# Side-chain replacements in a minibinder against ribosomal protein uL10

The surface covered by the binder was a largely nonpolar stretch of the large ribosomal subunit protein uL10 from Hydrogenibacillus, assembled from strands, loops and helices and bordered by charged side chains. The binder was a helical protein of 82 residues. All structures were computed, and every effect described here rests on a predicted assessment of the interface, with nothing measured.

Target sequence: MPAEKVETVRELVARFQESAACVLVEYRGLNVAQMTELRNKLKAAGVHFKVYKNTLLRRAAEEVGLQALAPYLEGPTAAAFSADPVAAAKVITEVQKSLEPLKIKAGVLEGKVLSAEETAALAKLPSREELIAKVVGGIQAPLYRIVGVLGSVVHTPLRNFMHGLKAVAEQKQA

Starting binder sequence: DLLEIIIEIQFRQFFPGPYERLKRFLREYYGITFREFLRMSLEEAIKILRRVAEEMKEEYGEEYRKYLDAMEEFLKYYKEIV

Computed backbone of the complex, before any changes:
Amino acid sequence: MPAEKVETVRELVARFQESAACVLVEYRGLNVAQMTELRNKLKAAGVHFKVYKNTLLRRAAEEVGLQALAPYLEGPTAAAFSADPVAAAKVITEVQKSLEPLKIKAGVLEGKVLSAEETAALAKLPSREELIAKVVGGIQAPLYRIVGVLGSVVHTPLRNFMHGLKAVAEQKQA
Amino acid sequence: DLLEIIIEIQFRQFFPGPYERLKRFLREYYGITFREFLRMSLEEAIKILRRVAEEMKEEYGEEYRKYLDAMEEFLKYYKEIV
């Protein structure tokens, strides 16, 4: 296999392994302006979006145990990879309303292959930002105390908390 | 189930250290996965979270309990959706 195709398969394997989610779409029928709109909206949501050859997608999928993806890899395919489990599905489902040729083929969520219907259903679930707001709103305390706690949680205490838990785990195992 | 997968991903992203600790605790003391834990009633899941916190409280103090409140609110939110 040529060096360029080997490098693309390596990229795809890494993206399947590192991303929380992948959404596969058919982009046939989109003009250049529509494709640019889709790319920009996905980029604004932190979603990596790229067109891939199906043969390379199949090969990468096999390497990471996603063989069930193969039936969906027919026709022009683009892949949207995201660290957020729902961001790509939310953007694509929103954009579909105005970009009618855009269709979801399938999704991947932490090693599980999803149908087009299942993938579209992810759009209904809360994003990371919505979860932060909901969790903050559920804590009943004076705003002054909440701000202090949140500053610690968001910037520093999760890291310190992780180190402390790790030290205790090592102590108990010893 | 798809919802359980999402909840696990989002919990891990929100609370990476506590997630790994809780996952290990569940395996070692209950013989269950994190997803099986998510299938428990909210009441049962919170009891387990509080036991994890209680076992750690002498070593972590009040800071650990504050993060526990956030984890409980996270679980409460997802149980309302289900």
């Amino acid at each position: 296999m040529p060096a360029e195709k080997v490098e693309t398969v390596r990229e795809l394997v890494a993206r399947f392994q590192e991303s929380a989610a992948c959404v596969l779409v058919e982009y046939r029928g989109l003009n250049v302006a529509q494709m640019t709109e889709l790319r920009n909206k996905l980029k604004a949501a932190g979603v990596h979006f790229k067109v891939y050859k199906n043969t390379l997608l199949r090969r990468a999928a096999e390497e990471v145990g996603l063989q069930a993806l193969a039936p969906y890899l027919e026709g022009p395919t683009a892949a949207a990879f995201s660290a957020d489990p729902v961001a790509a599905a939310k953007v694509i489902t929103e954009v579909q309303k105005s970009l009618e040729p855009l269709k979801i083929k399938a999704g991947v969520l932490e090693g599980k292959v999803l149908s087009a219907e299942e993938t579209a259903a992810l759009a209904k679930l809360p994003s990371r930002e919505e979860l932060i707001a909901k969790v903050v709103g559920g804590i009943q305390a004076p705003l002054y105390r909440i701000v202090g706690v949140l500053g610690s949680v968001v910037h520093t205490p999760l890291r310190n908390f992780m180190h402390g838990l790790k030290a205790v785990a090592e102590q108990k195992q010893a | 189930d798809l919802l359980e997968i999402i909840i696990e991903i989002q919990f891990r992203q929100f609370f990476p250290g506590p997630y790994e600790r809780l996952k290990r605790f569940l395996r070692e003391y209950y013989g269950i996965t994190f997803r099986e834990f998510l299938r428990m009633s909210l009441e049962e899941a919170i009891k387990i979270l509080r036991r994890v916190a209680e076992e750690m409280k002498e070593e972590y103090g009040e800071e650990y309990r504050k993060y526990l409140d956030a984890m409980e609110e996270f679980l409460k939110y997802y149980k309302e959706i289900v």

At the start, binder helix 1 ran across target Pro85, Leu109, Leu122 and Leu125 toward Leu131 and Ile132, while helix 5 covered target Pro126, Leu131 and Val135. Each variant was made from, and compared with, the best design so far. All replacements were in the binder.

## 1. I9V, Q13N and Y64F

With I9V, Q13N and Y64F, predicted affinity was lower, and the starting design was kept. In helix 1, Ile9 had rested on target Pro85, Leu109 and Glu110, and Gln13 had hydrogen-bonded to the backbone of target Ala83; Tyr64 had no regular partner. Shortening both contact residues may have left them out of reach, but the variant could not be placed reliably enough to tell.

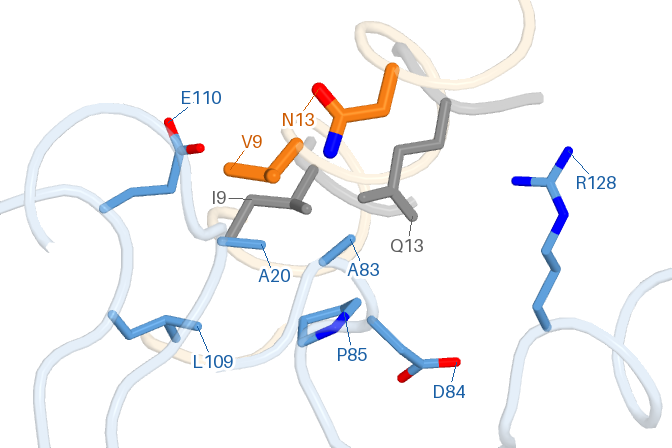
I9V and Q13N overlaid on the earlier pose near target Ala83, Pro85, Leu109 and Glu110, with old side chains gray, new ones orange and target residues blue. Only one of the repeated predictions is pictured each time, with dashes for its possible hydrogen bonds; the text goes by what most predictions agree on, which may be fewer bonds.

## 2. P18N, Y60W and A70E

Combining P18N, Y60W and A70E weakened the modelled interaction, and none was retained. Pro18 had only grazed target Phe161, Ala70 had grazed target Val135, and Tyr60 had lacked a lasting contact. A carboxylate beside the nonpolar valine could be costly, although no trustworthy arrangement of the complex emerged to support this.

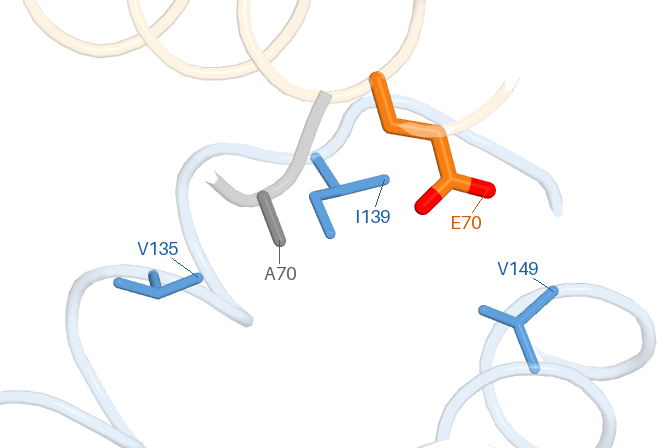
A70E overlaid on the earlier pose near target Val135, Ile139 and Val149.

## 3. F14L

The single replacement F14L raised predicted affinity greatly, giving a new best design so far. Leu14, in helix 1, met the same target residues as phenylalanine, Leu131 and Ile132, but the binder settled differently and its Tyr67 reached target Val149. The smaller, branched side chain probably fitted this aliphatic patch better than a rigid ring, although the contacts alone did not explain so large a gain.

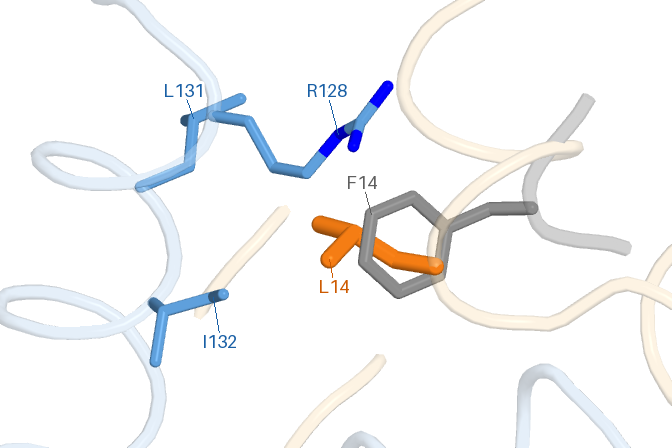
F14L beside target Arg128, Leu131 and Ile132.

## 4. L2I, I5M and E73K

Predicted affinity increased with L2I, I5M and E73K, and all were carried forward. Ile2 kept the contact with target Leu114 and added Glu118. The longer, flexible Met5 retained target Leu109 and extended to Lys112. In helix 5, Lys73 lay against target Val135, which glutamate had merely brushed, plausibly using the hydrocarbon part of its chain. Any of these could have contributed. The binder also moved, and its Tyr67 lost its hold on Val149.

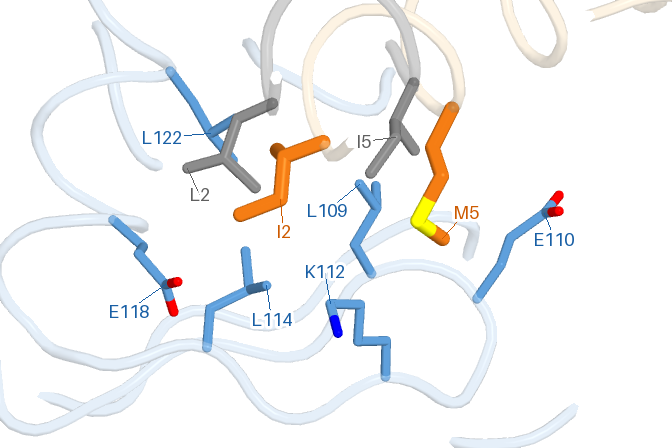
L2I and I5M near target Leu109, Lys112, Leu114 and Glu118.

## 5. R21E

R21E left predicted affinity about the same and was not adopted. Arg21 in helix 2 had skimmed target Phe161. In the repositioned complex, Glu21 lay against target Phe161 and Leu165, and binder Met56 also met Phe161. The cost of bringing a charge against nonpolar residues may have offset the added contact.

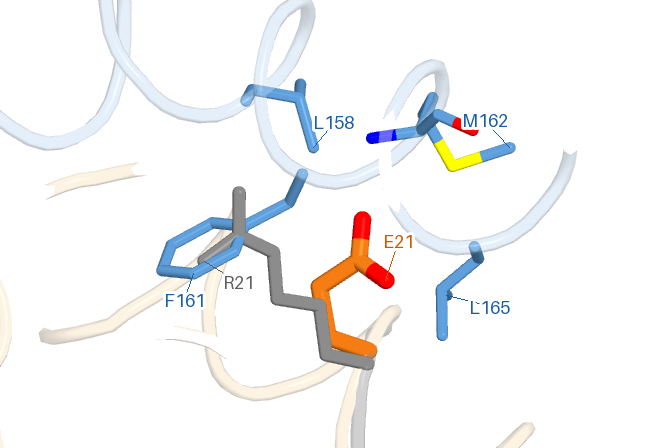
R21E near target Phe161 and Leu165, with the old binder overlaid on the new pose.

## 6. I2V, R21L and F25L

The modelled interaction was essentially unchanged by I2V, R21L and F25L, so these were set aside. Val2 kept target Leu114 but lost Glu118, Leu21 made fuller contact with target Phe161 than arginine had, and position 25 remained without a partner. Either these changes mattered little or they cancelled. Here too, added contact with Phe161 came without a net benefit.

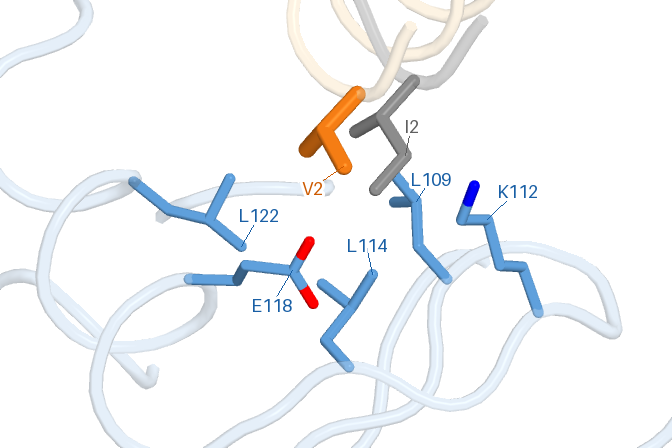
I2V near target Leu114, Glu118 and Leu122.

## 7. K66E

Reversing a charge in helix 5 with K66E made no appreciable difference to predicted affinity, and the best design so far stood. Although the binder's position changed, neither lysine nor glutamate engaged the target consistently, which fitted the neutral result.

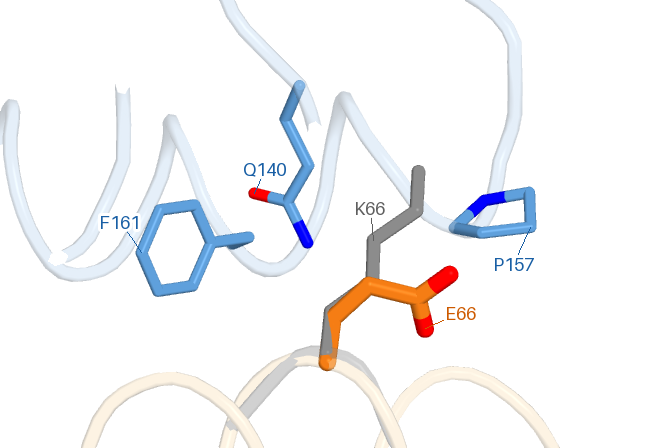
K66E with target Gln140, Pro157 and Phe161, the old binder overlaid on the new pose.

## 8. I9K, E20D and E55T

The variant carrying I9K, E20D and E55T was expected to be a much weaker binder and was discarded. Lys9 formed a salt bridge with target Glu110 but gave up isoleucine's contacts with Pro85 and Leu109. Along helix 1, Ile2 exchanged target Glu118 for Leu109, Met5 lost Lys112 and Gln10 lost Pro85. Position 20 stayed unengaged, and Thr55 lacked glutamate's faint contact with target Leu165. Most likely, the ion pair could not repay the lost nonpolar packing, though I9K was not tested alone.

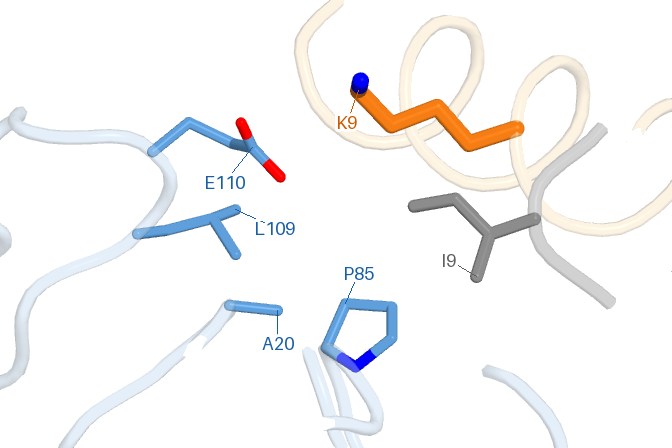
I9K beside target Pro85, Leu109 and Glu110.

## 9. P16G, K47R and Y77R

Predicted affinity fell sharply with P16G, K47R and Y77R, which were dropped. Tyr77 in helix 5 had covered target Pro126, Leu131 and Lys134, whereas Arg77 only brushed Lys134. Exchanging a broad ring for a positive charge beside a lysine was the likeliest cause. Gly16 also lost proline's marginal contact with target Gly148 and may have loosened helix 2, while position 47 had no partner in either form.

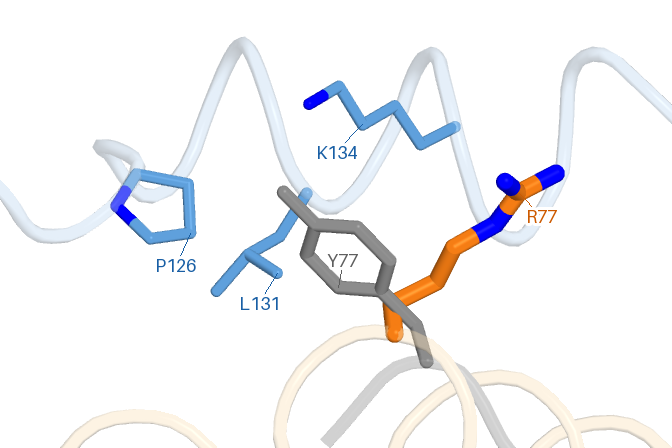
Y77R beside target Pro126, Leu131 and Lys134.

## 10. Q13Y

On its own, Q13Y was expected to reduce affinity, and Gln13 was kept. Tyrosine lay against target Arg128, and binder Gln10 gained a hydrogen bond to that arginine, but the bond from position 13 to the Ala83 backbone disappeared. The reach and amide group of glutamine therefore seemed more valuable, a reading also compatible with the asparagine in variant 1.

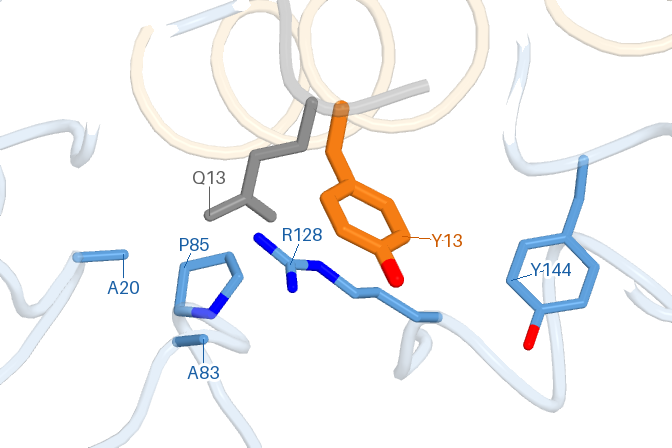
Q13Y near target Ala83, Pro85 and Arg128.

## 11. A45K, Y64E and K66E

Together, A45K, Y64E and K66E strengthened the modelled interaction, and this variant became the best design so far. None of the original residues had a persistent partner, nor did Lys45 or Glu64. Glu66, however, formed a salt bridge with target Arg145, and binder Ala70 settled onto target Val135. Because K66E alone had given neither bridge nor gain, the other replacements may have helped position helix 5, and the credit belonged to the combination.

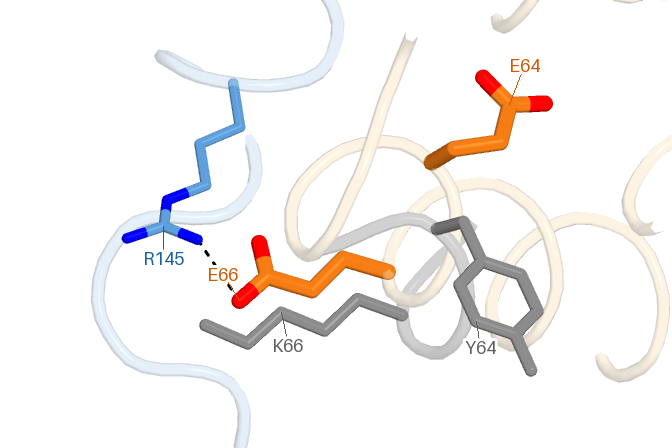
K66E and Y64E shown with target Arg145.

## 12. I81A

Truncation by I81A lowered predicted affinity and was not retained. Ile81, near the end of helix 5, had joined binder Tyr77 and Tyr78 around target Pro126, and alanine lost this contact. A methyl group was apparently too small to cover the nonpolar proline ring.

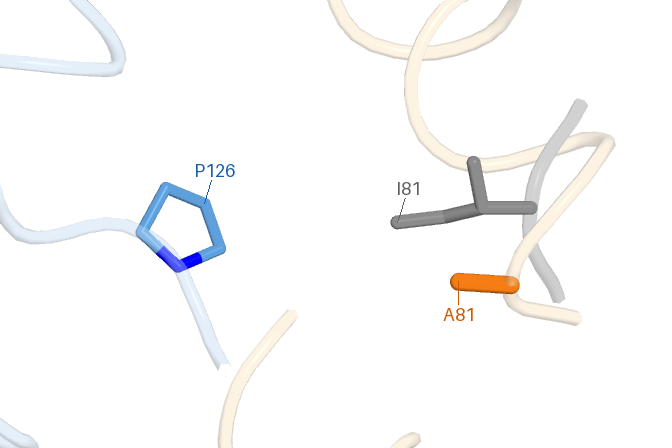
I81A beside target Pro126.

## 13. E55Q

After E55Q, predicted affinity remained roughly level, and glutamate was kept. Neither side chain at this helix 4 position touched the target with any regularity, so removing the charge presumably had no interaction to disturb.

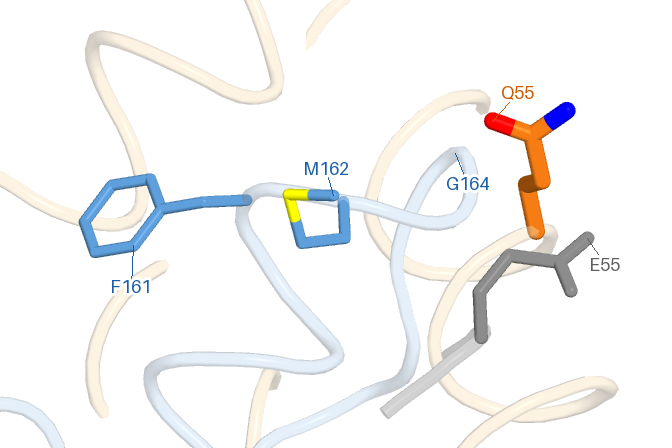
E55Q with target Phe161, Met162 and Gly164.

## 14. I2A, I6M and R24K

I2A, I6M and R24K made the modelled interaction far weaker and were abandoned. Where Ile2 had rested on target Leu114 and Glu118, Ala2 only skimmed Leu109, Leu114 and Leu122. Met6 retained isoleucine's partners, target Pro85, Val86, Leu109, Leu122 and Leu125, and position 24 remained unengaged. Lost bulk at position 2 was a plausible cause, but methionine might also have fitted less snugly among the same neighbors.

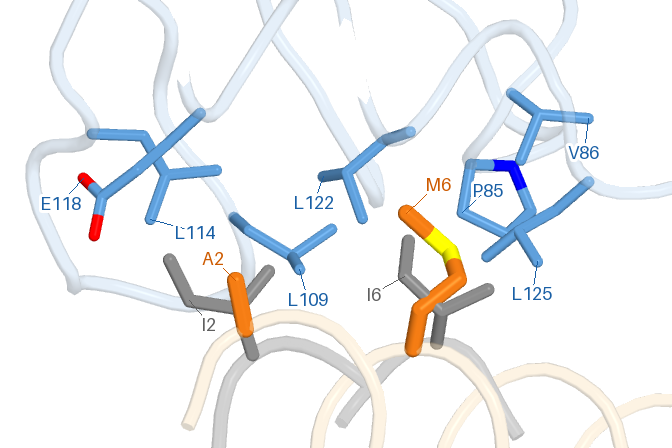
I6M and I2A among target Pro85, Val86, Leu109, Leu114, Leu122 and Leu125.

## 15. L14F, F25M and F74E

A large decrease in predicted affinity followed L14F, F25M and F74E, and none was kept. Leu14 and Phe74 had both contacted target Leu131, whereas Phe25 had no regular partner. The new complex was too uncertain for its contacts to be read. Restoring phenylalanine reversed an earlier favorable replacement, and Glu74 presumably brought a charge against a hydrophobic surface, so both may have contributed.

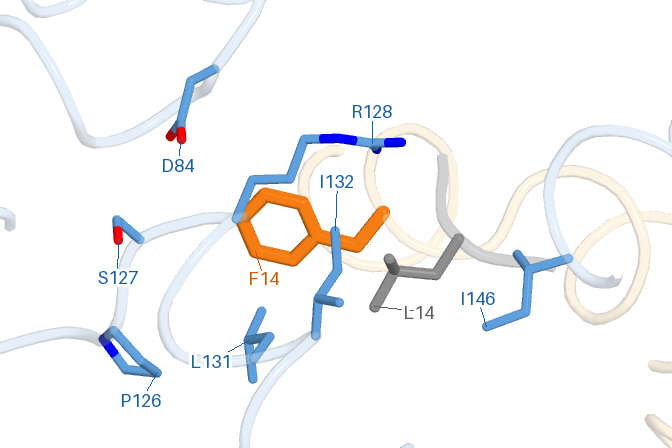
L14F overlaid on the earlier pose near target Arg128, Leu131 and Ile132.

## 16. Q10V, R24Q and Y67W

With Q10V, R24Q and Y67W, predicted affinity was much lower, and the variant was rejected. Val10 kept target Pro85 and Leu131 but could not make glutamine's hydrogen bond to the Pro126 backbone. Gln24 gained target Met162, and Trp67 met target Leu143 and Leu150 in place of tyrosine's light contacts with Arg145, Ile146 and Val149. Meanwhile, binder Leu14 lost Leu131, and Ala70 and Lys73 lost Val135. The missing bond, the larger ring or both may have unseated the binder.

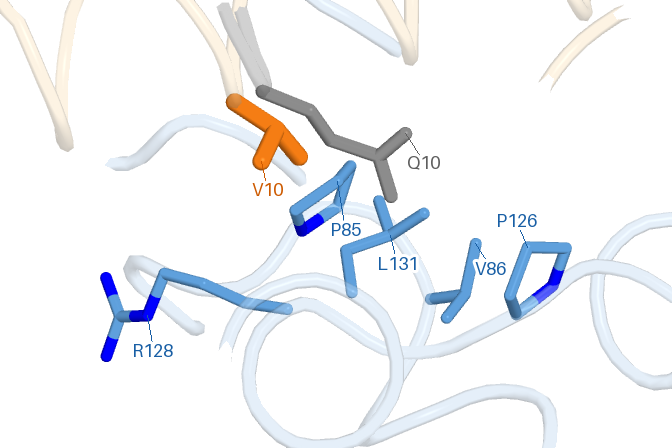
Q10V near target Pro85, Pro126 and Leu131.

## The final design and the preferences of the target

The best design overall was variant 11, which carried L2I, I5M, F14L, A45K, Y64E, K66E and E73K. Its interface was predicted with confidence, and it was expected to be a far stronger binder than the starting design.

Final binder sequence: DILEMIIEIQFRQLFPGPYERLKRFLREYYGITFREFLRMSLEEKIKILRRVAEEMKEEYGEEEREYLDAMEKFLKYYKEIV

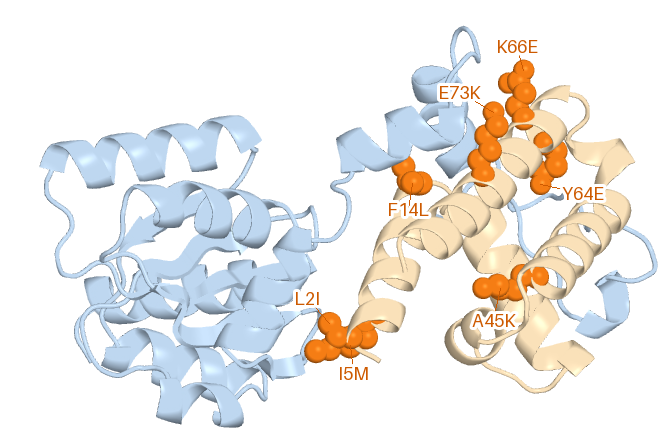
The final complex, with the target pale blue, the binder pale orange and side chains that differ from the start as orange spheres.

The predictions favored a mostly aliphatic face on binder helix 1: isoleucine or valine at position 2, Met5, Ile6 and Ile9 over the target surface around Pro85, Leu109 and Leu114, and especially Leu14 against Leu131 and Ile132. They also favored glutamines at positions 10 and 13, bonded to the target backbone, while binder Arg12 paired with Glu110. On helix 5, they favored Phe74, Tyr77 and Ile81 covering target Leu131 and Pro126, with Ala70 and Lys73 on Val135 and, alongside Lys45 and Glu64, Glu66 paired with Arg145. Of these preferences, only those at positions 13, 14 and 81 were isolated by single replacements.

The predictions disfavored aromatic rings at positions 13 and 14 and alanine at 81. Less certainly, because other replacements accompanied them, they argued against alanine at 2, valine at 10 and charged side chains at 9, 70, 74 and 77. Extra contact around target Phe161 brought no predicted gain, and new contacts did not compensate when the central nonpolar packing or a backbone hydrogen bond was lost.